A minibinder for a bacterial pyridoxamine 5'-phosphate oxidase domain protein

A lysine projecting from a helix was the most distinctive residue of the site, offering both a positive charge and a long hydrocarbon stem to an approaching binder. It belonged to the target, a bacterial pyridoxamine 5'-phosphate oxidase N-terminal domain-containing protein, which was paired with a helical minibinder of 94 residues. All structures and changes in binding came from computation, not experiment.

Target sequence: MDEVYKFLKENPVFYVATMDGDQPRVRPFGVVALFEDRLYLQTGNIKNVYKQMMKNPKIELCTMSKDGTSWLRVAAEVVHDGRIEARRRMLEENPVLKKLYAEDDGVGEVLWLKNAEATFYSFTEAPRTVKF

Starting design: GGDESLEDLIKRFEELLEEFEEAVEEDGDEERIAEILEELVDVLEEAEDRDDGDSEEFDEKYEEVLILVIILAQDDDDDEFNELFVRFLRRLRQ

Structure prediction before any mutation:
Amino acid sequence: MDEVYKFLKENPVFYVATMDGDQPRVRPFGVVALFEDRLYLQTGNIKNVYKQMMKNPKIELCTMSKDGTSWLRVAAEVVHDGRIEARRRMLEENPVLKKLYAEDDGVGEVLWLKNAEATFYSFTEAPRTVKF
Amino acid sequence: GGDESLEDLIKRFEELLEEFEEAVEEDGDEERIAEILEELVDVLEEAEDRDDGDSEEFDEKYEEVLILVIILAQDDDDDEFNELFVRFLRRLRQ
Repeated sequence: MDEVYKFLKENPVFYVATMDGDQPRVRPFGVVALFEDRLYLQTGNIKNVYKQMMKNPKIELCTMSKDGTSWLRVAAEVVHDGRIEARRRMLEENPVLKKLYAEDDGVGEVLWLKNAEATFYSFTEAPRTVKF
Repeated sequence: GGDESLEDLIKRFEELLEEFEEAVEEDGDEERIAEILEELVDVLEEAEDRDDGDSEEFDEKYEEVLILVIILAQDDDDDEFNELFVRFLRRLRQ
């Protein structure tokens, strides 16, 4: 899990796929946090991606390293965490979020990755999978 | 073009961030928020073009604005933020 977190921090533009019924949807994300040995995402409960995640928690994310030589895919289920301490940790790790969200605004939501399967790819080595 | 010092650009950047926060708090419309973000990107581009700035200070500012644009571009009906996202990604190339 720490290796996945580091990759996402170093390559902050990553794309998260969700299902809208039978239609896949994809959009960018830019923040992650570590809390209680779990990897967290953040979005707003007014957004389509959140509503899609609540109806179908299966997601996949993907990003490429800045130099284009490696990339990461993570398949997982998202789990909503309603606790203020989880929202607070996300804001503490990503202070820019405070320009759009507050820990108690009733809009910002955090979700952690359950049953995650992460695969690291490169041009030089065989794909490597980790689970968490 | 303009002969603003790097220090003046930093001051404008911080003032624009304050305007952004006010626009969000006042429930400002997406057009106003997009205009402020566009001005933020303009300041970042001007600072980069001068080649006399402290790159570390502006690296953090770039990342901050990028994250704001990403968050606002998450909805699929916000074409203005998607255009800002593309513009920003083009500037991130080394």

That lysine, Lys99, formed salt bridges with the binder's Glu21 and Glu64. Helix 3 of the binder spanned two largely nonpolar target patches, one around Val96, Leu97 and Leu100 and the other around Val13, Pro28 and Phe29, and ended near the target's Lys47 loop. Helices 1 and 4 supplied flanking contacts. Each variant was made from, and compared with, the working design, meaning the best found up to that point.

1. The first variant combined Glu64Asn, Leu68Tyr, Ala73Glu and Leu89Ala. On helix 3, Glu64 and Leu68 had rested against the target's Val96 and Lys99, with Leu68 also reaching Leu100. Ala73 and Leu89 had only grazed target Pro28 and Tyr15, respectively. The variant ranked worse. Asn64 lost the salt bridge, Tyr68 no longer reached Leu100, and Glu73 pressed on Pro28. The binder's Gln74 also lost its hydrogen bonds to the target's Pro28 backbone and Lys47, suggesting that the helix sat less well.

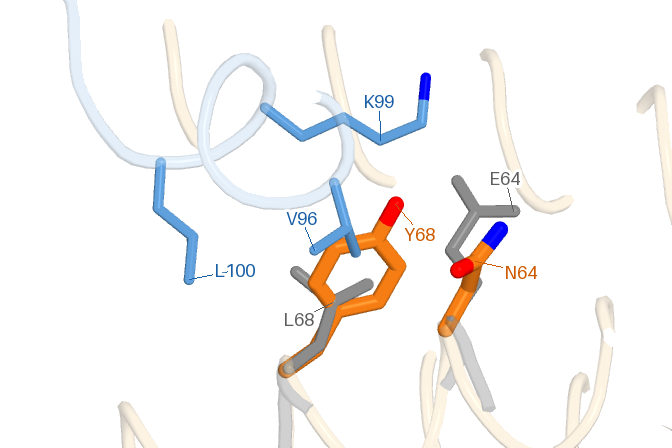
Leu68Tyr and Glu64Asn, with old side chains in gray, new ones in orange, and target Val96, Lys99 and Leu100 in blue. Each close-up shows one of several predicted models, with close polar atoms joined by dashes; some don't hold up in repeat predictions, and the text doesn't count them.

2. Leu68Trp, Ile70His, Ile71Asn and Gln74Thr all fell on helix 3. Leu68 and Ile71 had covered the target patch around Leu100, Ile70 had lain on the patch around Pro28, and Gln74 had hydrogen-bonded to target Pro28, Thr43 and Lys47. Binding was predicted to be far weaker. No reliable arrangement of the complex emerged, so it could only be inferred that added bulk and polarity spoiled the fit.

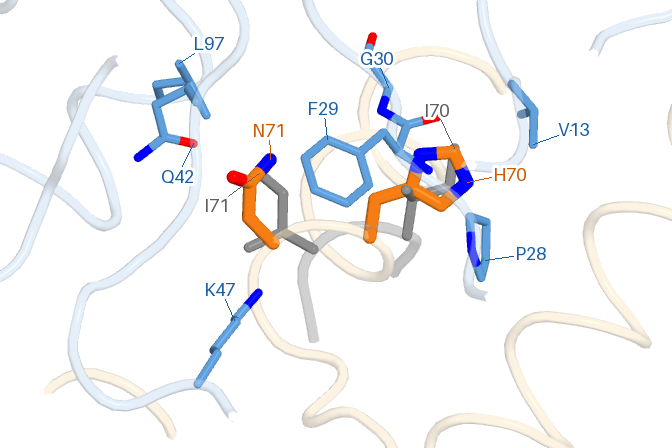
Ile70His and Ile71Asn beside target Val13, Pro28, Phe29, Lys47 and Leu97.

3. Glu63Asp, Glu64Arg, Leu68Val and Leu89Val came next. Glu63 and Leu89 had brushed the target's Pro12 and Tyr15, respectively, while Glu64 and Leu68 had engaged its Lys99 helix. This variant scored far below the working design and could not be placed with confidence. Arginine may have repelled Lys99, and valine has less reach than leucine and suits a helix less well.

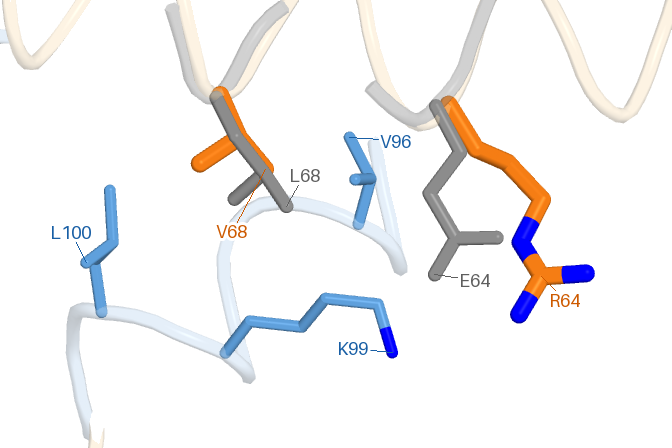
Leu68Val and Glu64Arg with target Val96, Lys99 and Leu100.

4. Glu18Asp was paired with Ile70Ser. Glu18, on helix 1, had made no lasting contact, whereas Ile70 had lain against the target's Val13, Pro28, Phe29 and Gly30. The ranking was essentially unchanged, and the substitutions were not kept. Ser70 only skimmed its patch, Asp18 grazed target Lys99, and the binder's Glu64 lost its salt bridge. Apparently neither that bridge nor a large hydrophobic side chain at position 70 was essential.

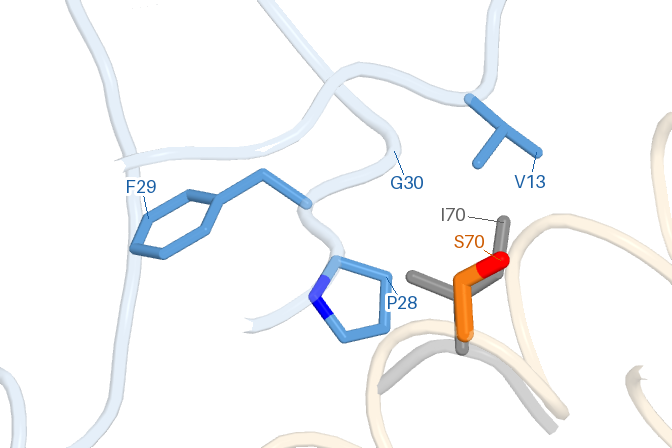
Ile70Ser against target Val13, Pro28, Phe29 and Gly30.

5. Leu17Phe and Gln74Arg altered separate parts of the interface. Leu17 had leaned on target Lys99 from helix 1, and Gln74 had made its hydrogen bonds alongside target Arg27 and Phe29. The pair was predicted to destabilize the complex. Phe17 still met Lys99. Arg74 bonded to the target's Thr43 and Gln42 backbone, but no longer to Pro28 or Lys47. A glutamine amide can accept a hydrogen bond from lysine, whereas the positively charged arginine side chain cannot, which may explain the result.

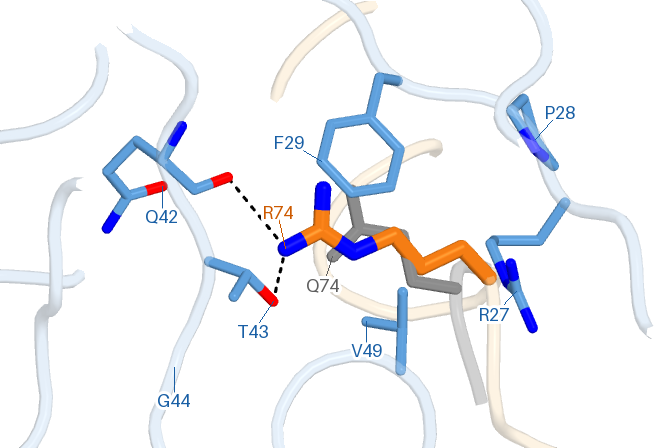
Gln74Arg among target Arg27, Pro28, Phe29, Gln42 and Thr43.

6. Leu68Val and Ile70Glu replaced residues that had covered the target's Leu100 and Pro28 patches, respectively. The variant ranked far worse, and its position on the target was uncertain. Since serine had been tolerated at position 70, lost packing there seemed an insufficient explanation. A charge against a nonpolar surface, the shorter side chain at 68, or both were likelier causes.

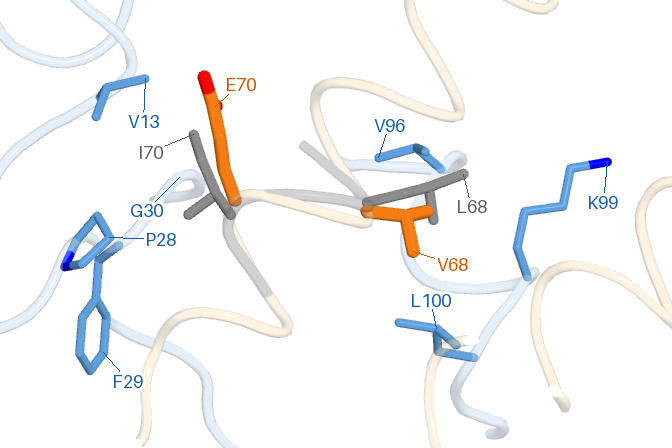
Ile70Glu and Leu68Val with target Val13, Pro28, Phe29, Val96 and Leu100.

7. Leu66Gln and Ile70His changed successive turns of helix 3, where both original residues had touched the target's Val13. Much weaker binding was predicted, without a dependable model of the complex. Two sizeable polar groups may have been costly to strip of water over this hydrophobic surface.

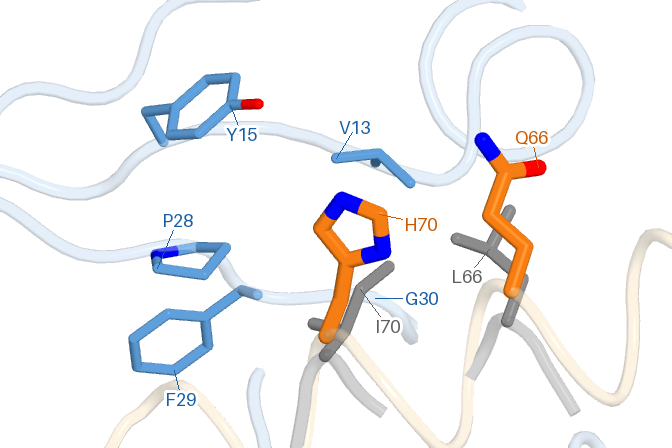
Ile70His and Leu66Gln near target Val13, Tyr15, Pro28 and Phe29.

8. Phe20Gln accompanied Gln74Thr. The Phe20 ring on helix 1 had covered target Lys99 and Leu100, while Gln74 had reached target Pro28, Thr43 and Lys47. The result scored far below the working design, and no contacts could be trusted. Threonine was probably too short to reproduce the glutamine's bonds, although losing the ring may have mattered as much.

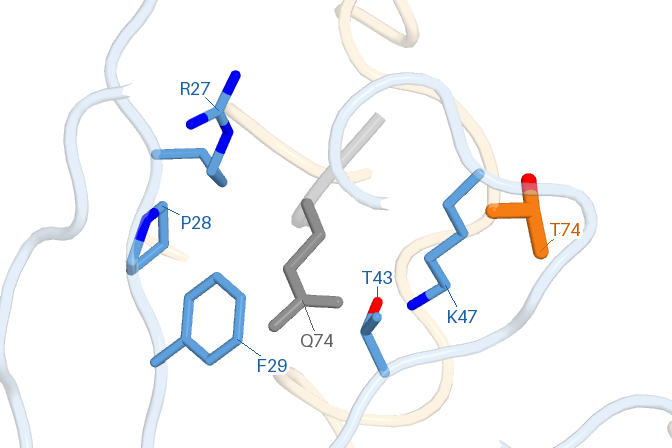
Gln74Thr, overlaid on the earlier design's pose, with target Arg27, Pro28, Phe29, Thr43 and Lys47.

9. Phe20Tyr and Ile67Phe enlarged two hydrophobic residues. Phe20 had met the target's Lys99 and Leu100, and Ile67 its Val31 and Val96. This variant ranked worse, and its binding geometry remained unresolved. A rigid ring may have fitted poorly beside the two valines, or the new hydroxyl may have lacked a partner.

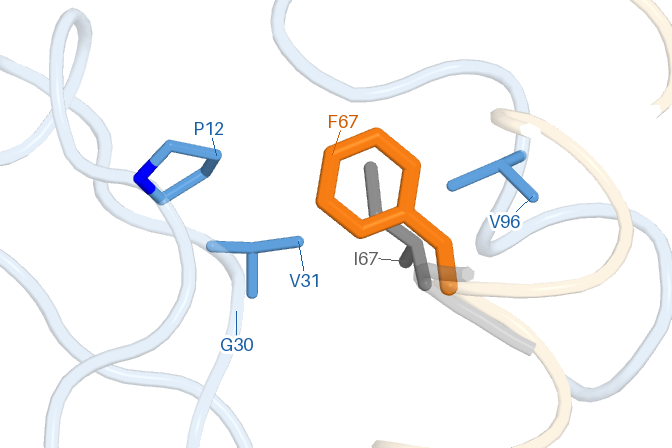
Ile67Phe beside target Pro12, Gly30, Val31 and Val96.

10. Phe20His, Val24Phe, Gln74Glu and Leu89Phe were made together. Phe20 and Val24 had shared target Leu100, Gln74 had bonded to the target's Pro28 backbone, and Leu89 had lain just within reach of its Tyr15. The variant was predicted to bind more weakly, with no clear placement. Charged glutamate cannot donate a hydrogen bond to a backbone carbonyl, which was one possible cause among several.

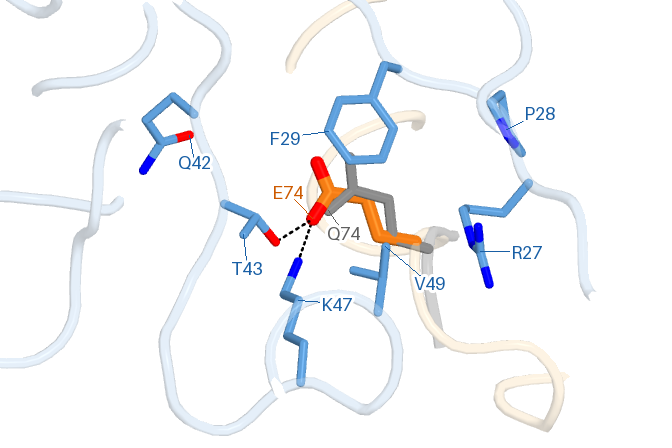
Gln74Glu among target Arg27, Pro28, Phe29, Thr43 and Lys47.

11. Leu17Gln and Leu72Ile replaced leucines that had touched the target's Lys99 and Leu100, respectively. The variant scored below the working design. Ile72 kept its contact, but Gln17 only grazed Lys99. The binder also lost the Glu64 salt bridge and the hydrogen bond from Gln74 to target Lys47. Because the bridge had been dispensable in variant 4, the hydrogen bond was perhaps the more telling loss.

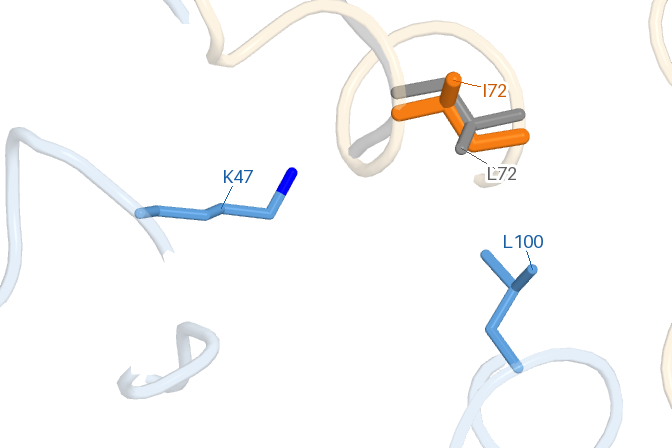
Leu72Ile with target Lys47 and Leu100.

12. Phe20Tyr, Ile67Asn, Ile71Gly and Leu72Glu altered the binder cluster that had surrounded target Val96, Leu97 and Leu100. Together they were predicted to destabilize the complex greatly, and no credible bound structure was obtained. Much of the nonpolar contact surface was presumably gone, and glycine may also have loosened helix 3.

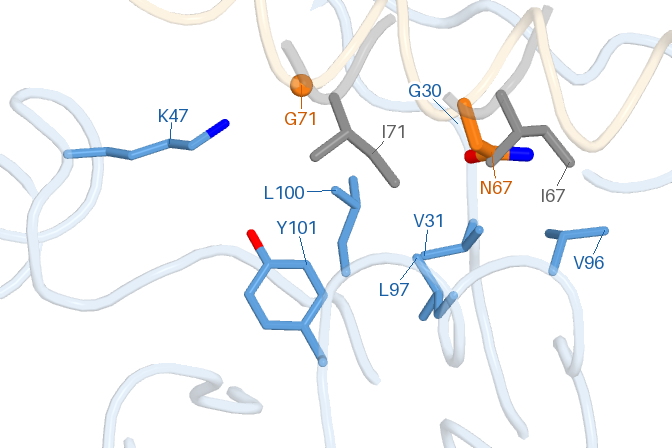
Ile71Gly and Ile67Asn near target Val31, Lys47, Val96, Leu97, Leu100 and Tyr101.

13. Glu64Asp, Ile71Glu, Leu72Phe and Arg93Gln were combined. Glu64 had paired with target Lys99, and Leu72 had touched target Leu100. Ile71 had nestled against the target's Leu97, Leu100 and Tyr101 while bonding to Lys47 through its own backbone. Arg93, on helix 4, had no persistent contact. The variant ranked better and became the working design, with all four substitutions retained. Glu71 kept the backbone bond and the packing on Leu100 and Tyr101, and added a salt bridge to Lys47 and a hydrogen bond to Tyr101. The binder's Ile67 now covered Leu97, Phe72 stayed on Leu100, and Asp64 touched only target Val96. Glutamate probably suited position 71 because its stem could pack while its carboxylate found partners, though its effect was not isolated.

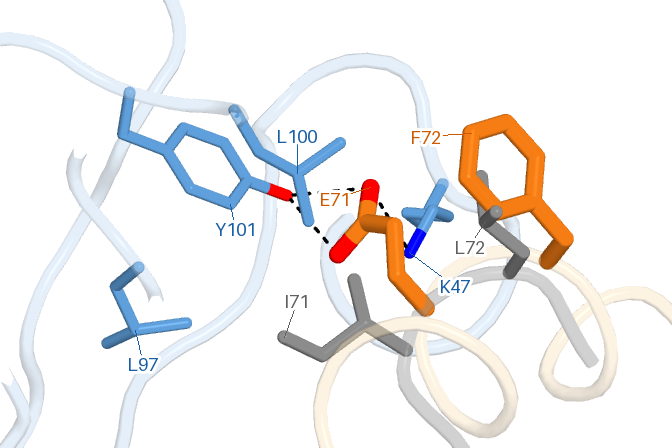
Ile71Glu and Leu72Phe with target Lys47, Leu97, Leu100 and Tyr101.

14. Phe20Tyr, Ile70Val, Gln74Met and Phe85Arg were introduced into the new working design. Phe20 had contacted target Lys99 and Leu100, and Ile70 target Pro28 and Phe29. Gln74 had bonded to the target's Pro28 and Lys47, while Phe85, on helix 4, had covered its Val13, Tyr15 and Pro28. This combination ranked far worse and could not be positioned reliably. Methionine lacks the amide for those bonds, and arginine probably made a poor replacement for a ring on a nonpolar patch.

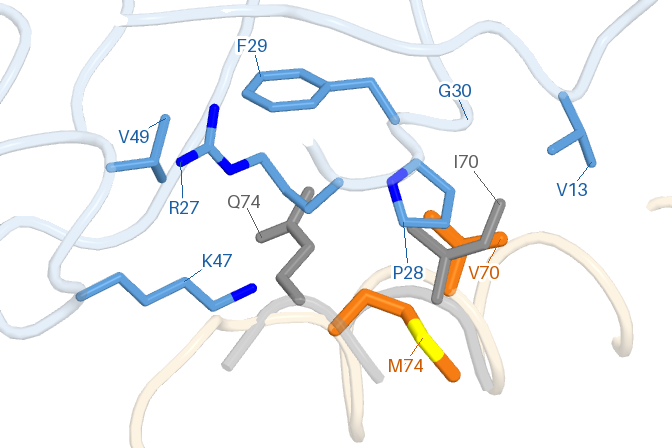
Gln74Met and Ile70Val beside target Val13, Arg27, Pro28, Phe29 and Lys47.

15. Glu63Ile, Leu66Trp, Glu71Val and Asp76Gly ran along helix 3 and the following loop. Leu66 had touched target Val13 and Glu71 had linked target Lys47 and Tyr101, while the other two had made only glancing contacts. Binding was predicted to be much weaker. Trp66 remained on Val13, and Ile63 and Gly76 made no lasting contact. Val71 packed against the target's Leu97, Leu100 and Tyr101 but made none of the glutamate's polar bonds, and the binder's Gln74 also lost its bond to Lys47. This supported, without proving, the value of a carboxylate at 71.

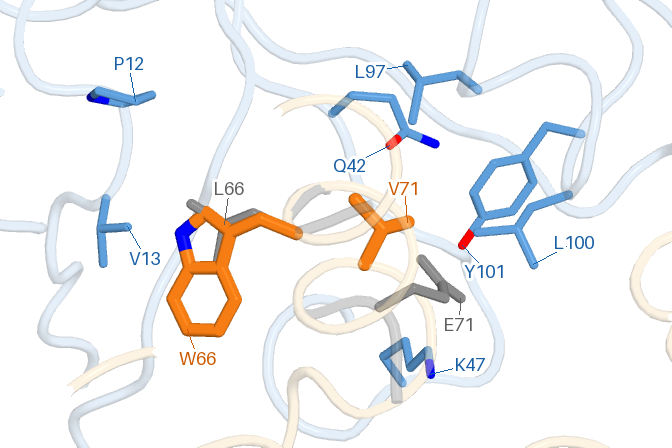
Glu71Val and Leu66Trp with target Val13, Lys47, Leu97, Leu100 and Tyr101.

16. Val41Ala on helix 2 and Glu83Arg on helix 4 changed residues that had made no sustained contact with the target. The variant was predicted to bind far more tightly, and both substitutions were kept. Neither new side chain engaged the target, but the binder's Asp75 now lay against target Lys47 and Asn48 and hydrogen-bonded to the Asn48 backbone. An adjustment within the helical bundle may have moved that loop, but the contacts did not explain how either substitution produced so large an effect.

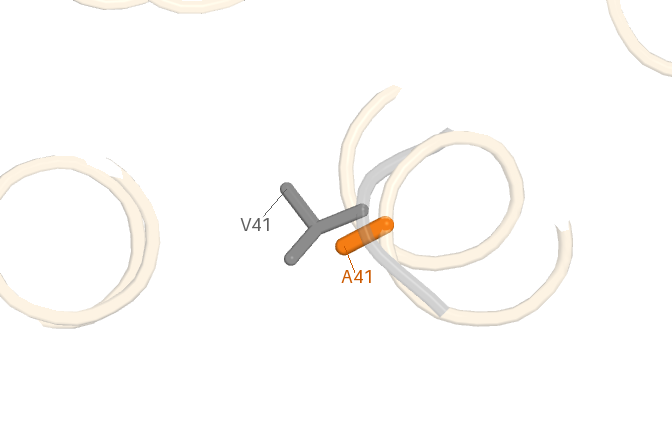
Val41Ala, with no target residue close enough to be drawn.

The best design overall was variant 16, which carried Val41Ala, Glu64Asp, Ile71Glu, Leu72Phe, Glu83Arg and Arg93Gln. It ranked far better than the starting design, and its interface was predicted with confidence.

Final design: GGDESLEDLIKRFEELLEEFEEAVEEDGDEERIAEILEELADVLEEAEDRDDGDSEEFDEKYEDVLILVIEFAQDDDDDEFNRLFVRFLRRLQQ

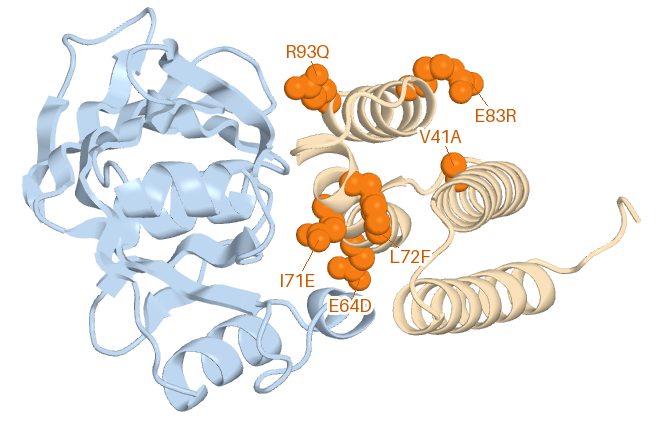
The whole final complex, with the target in pale blue, the binder in pale orange, and side chains that differ from the start as orange spheres.

The predictions favored a binder helix with a hydrophobic middle and a polar end directed at the target's Lys47 loop. At that end, the preferred binder residues were a glutamate at 71 for target Lys47 and Tyr101, a glutamine at 74 for Lys47 and the Pro28 backbone, and an aspartate at 75 beside Asn48. Nonpolar side chains at binder positions 20, 67, 68 and 72 covered the target's Val96 to Leu100 helix, and Phe85 covered its Val13, Tyr15 and Pro28. At the rim, the binder's Glu21 and Glu63 paired with target Lys99 and Lys66, respectively, while a salt bridge from position 64 appeared optional.

The predictions disfavored variants that replaced Gln74, disturbed the hydrophobic residues at 20, 67, 68 or 85, or put histidine or glutamate at 70, where a small serine was tolerated. Since substitutions always came in groups, these preferences remained inferences. Broadly, the models favored charge within the interface where the target offered it partners, and nonpolar packing elsewhere.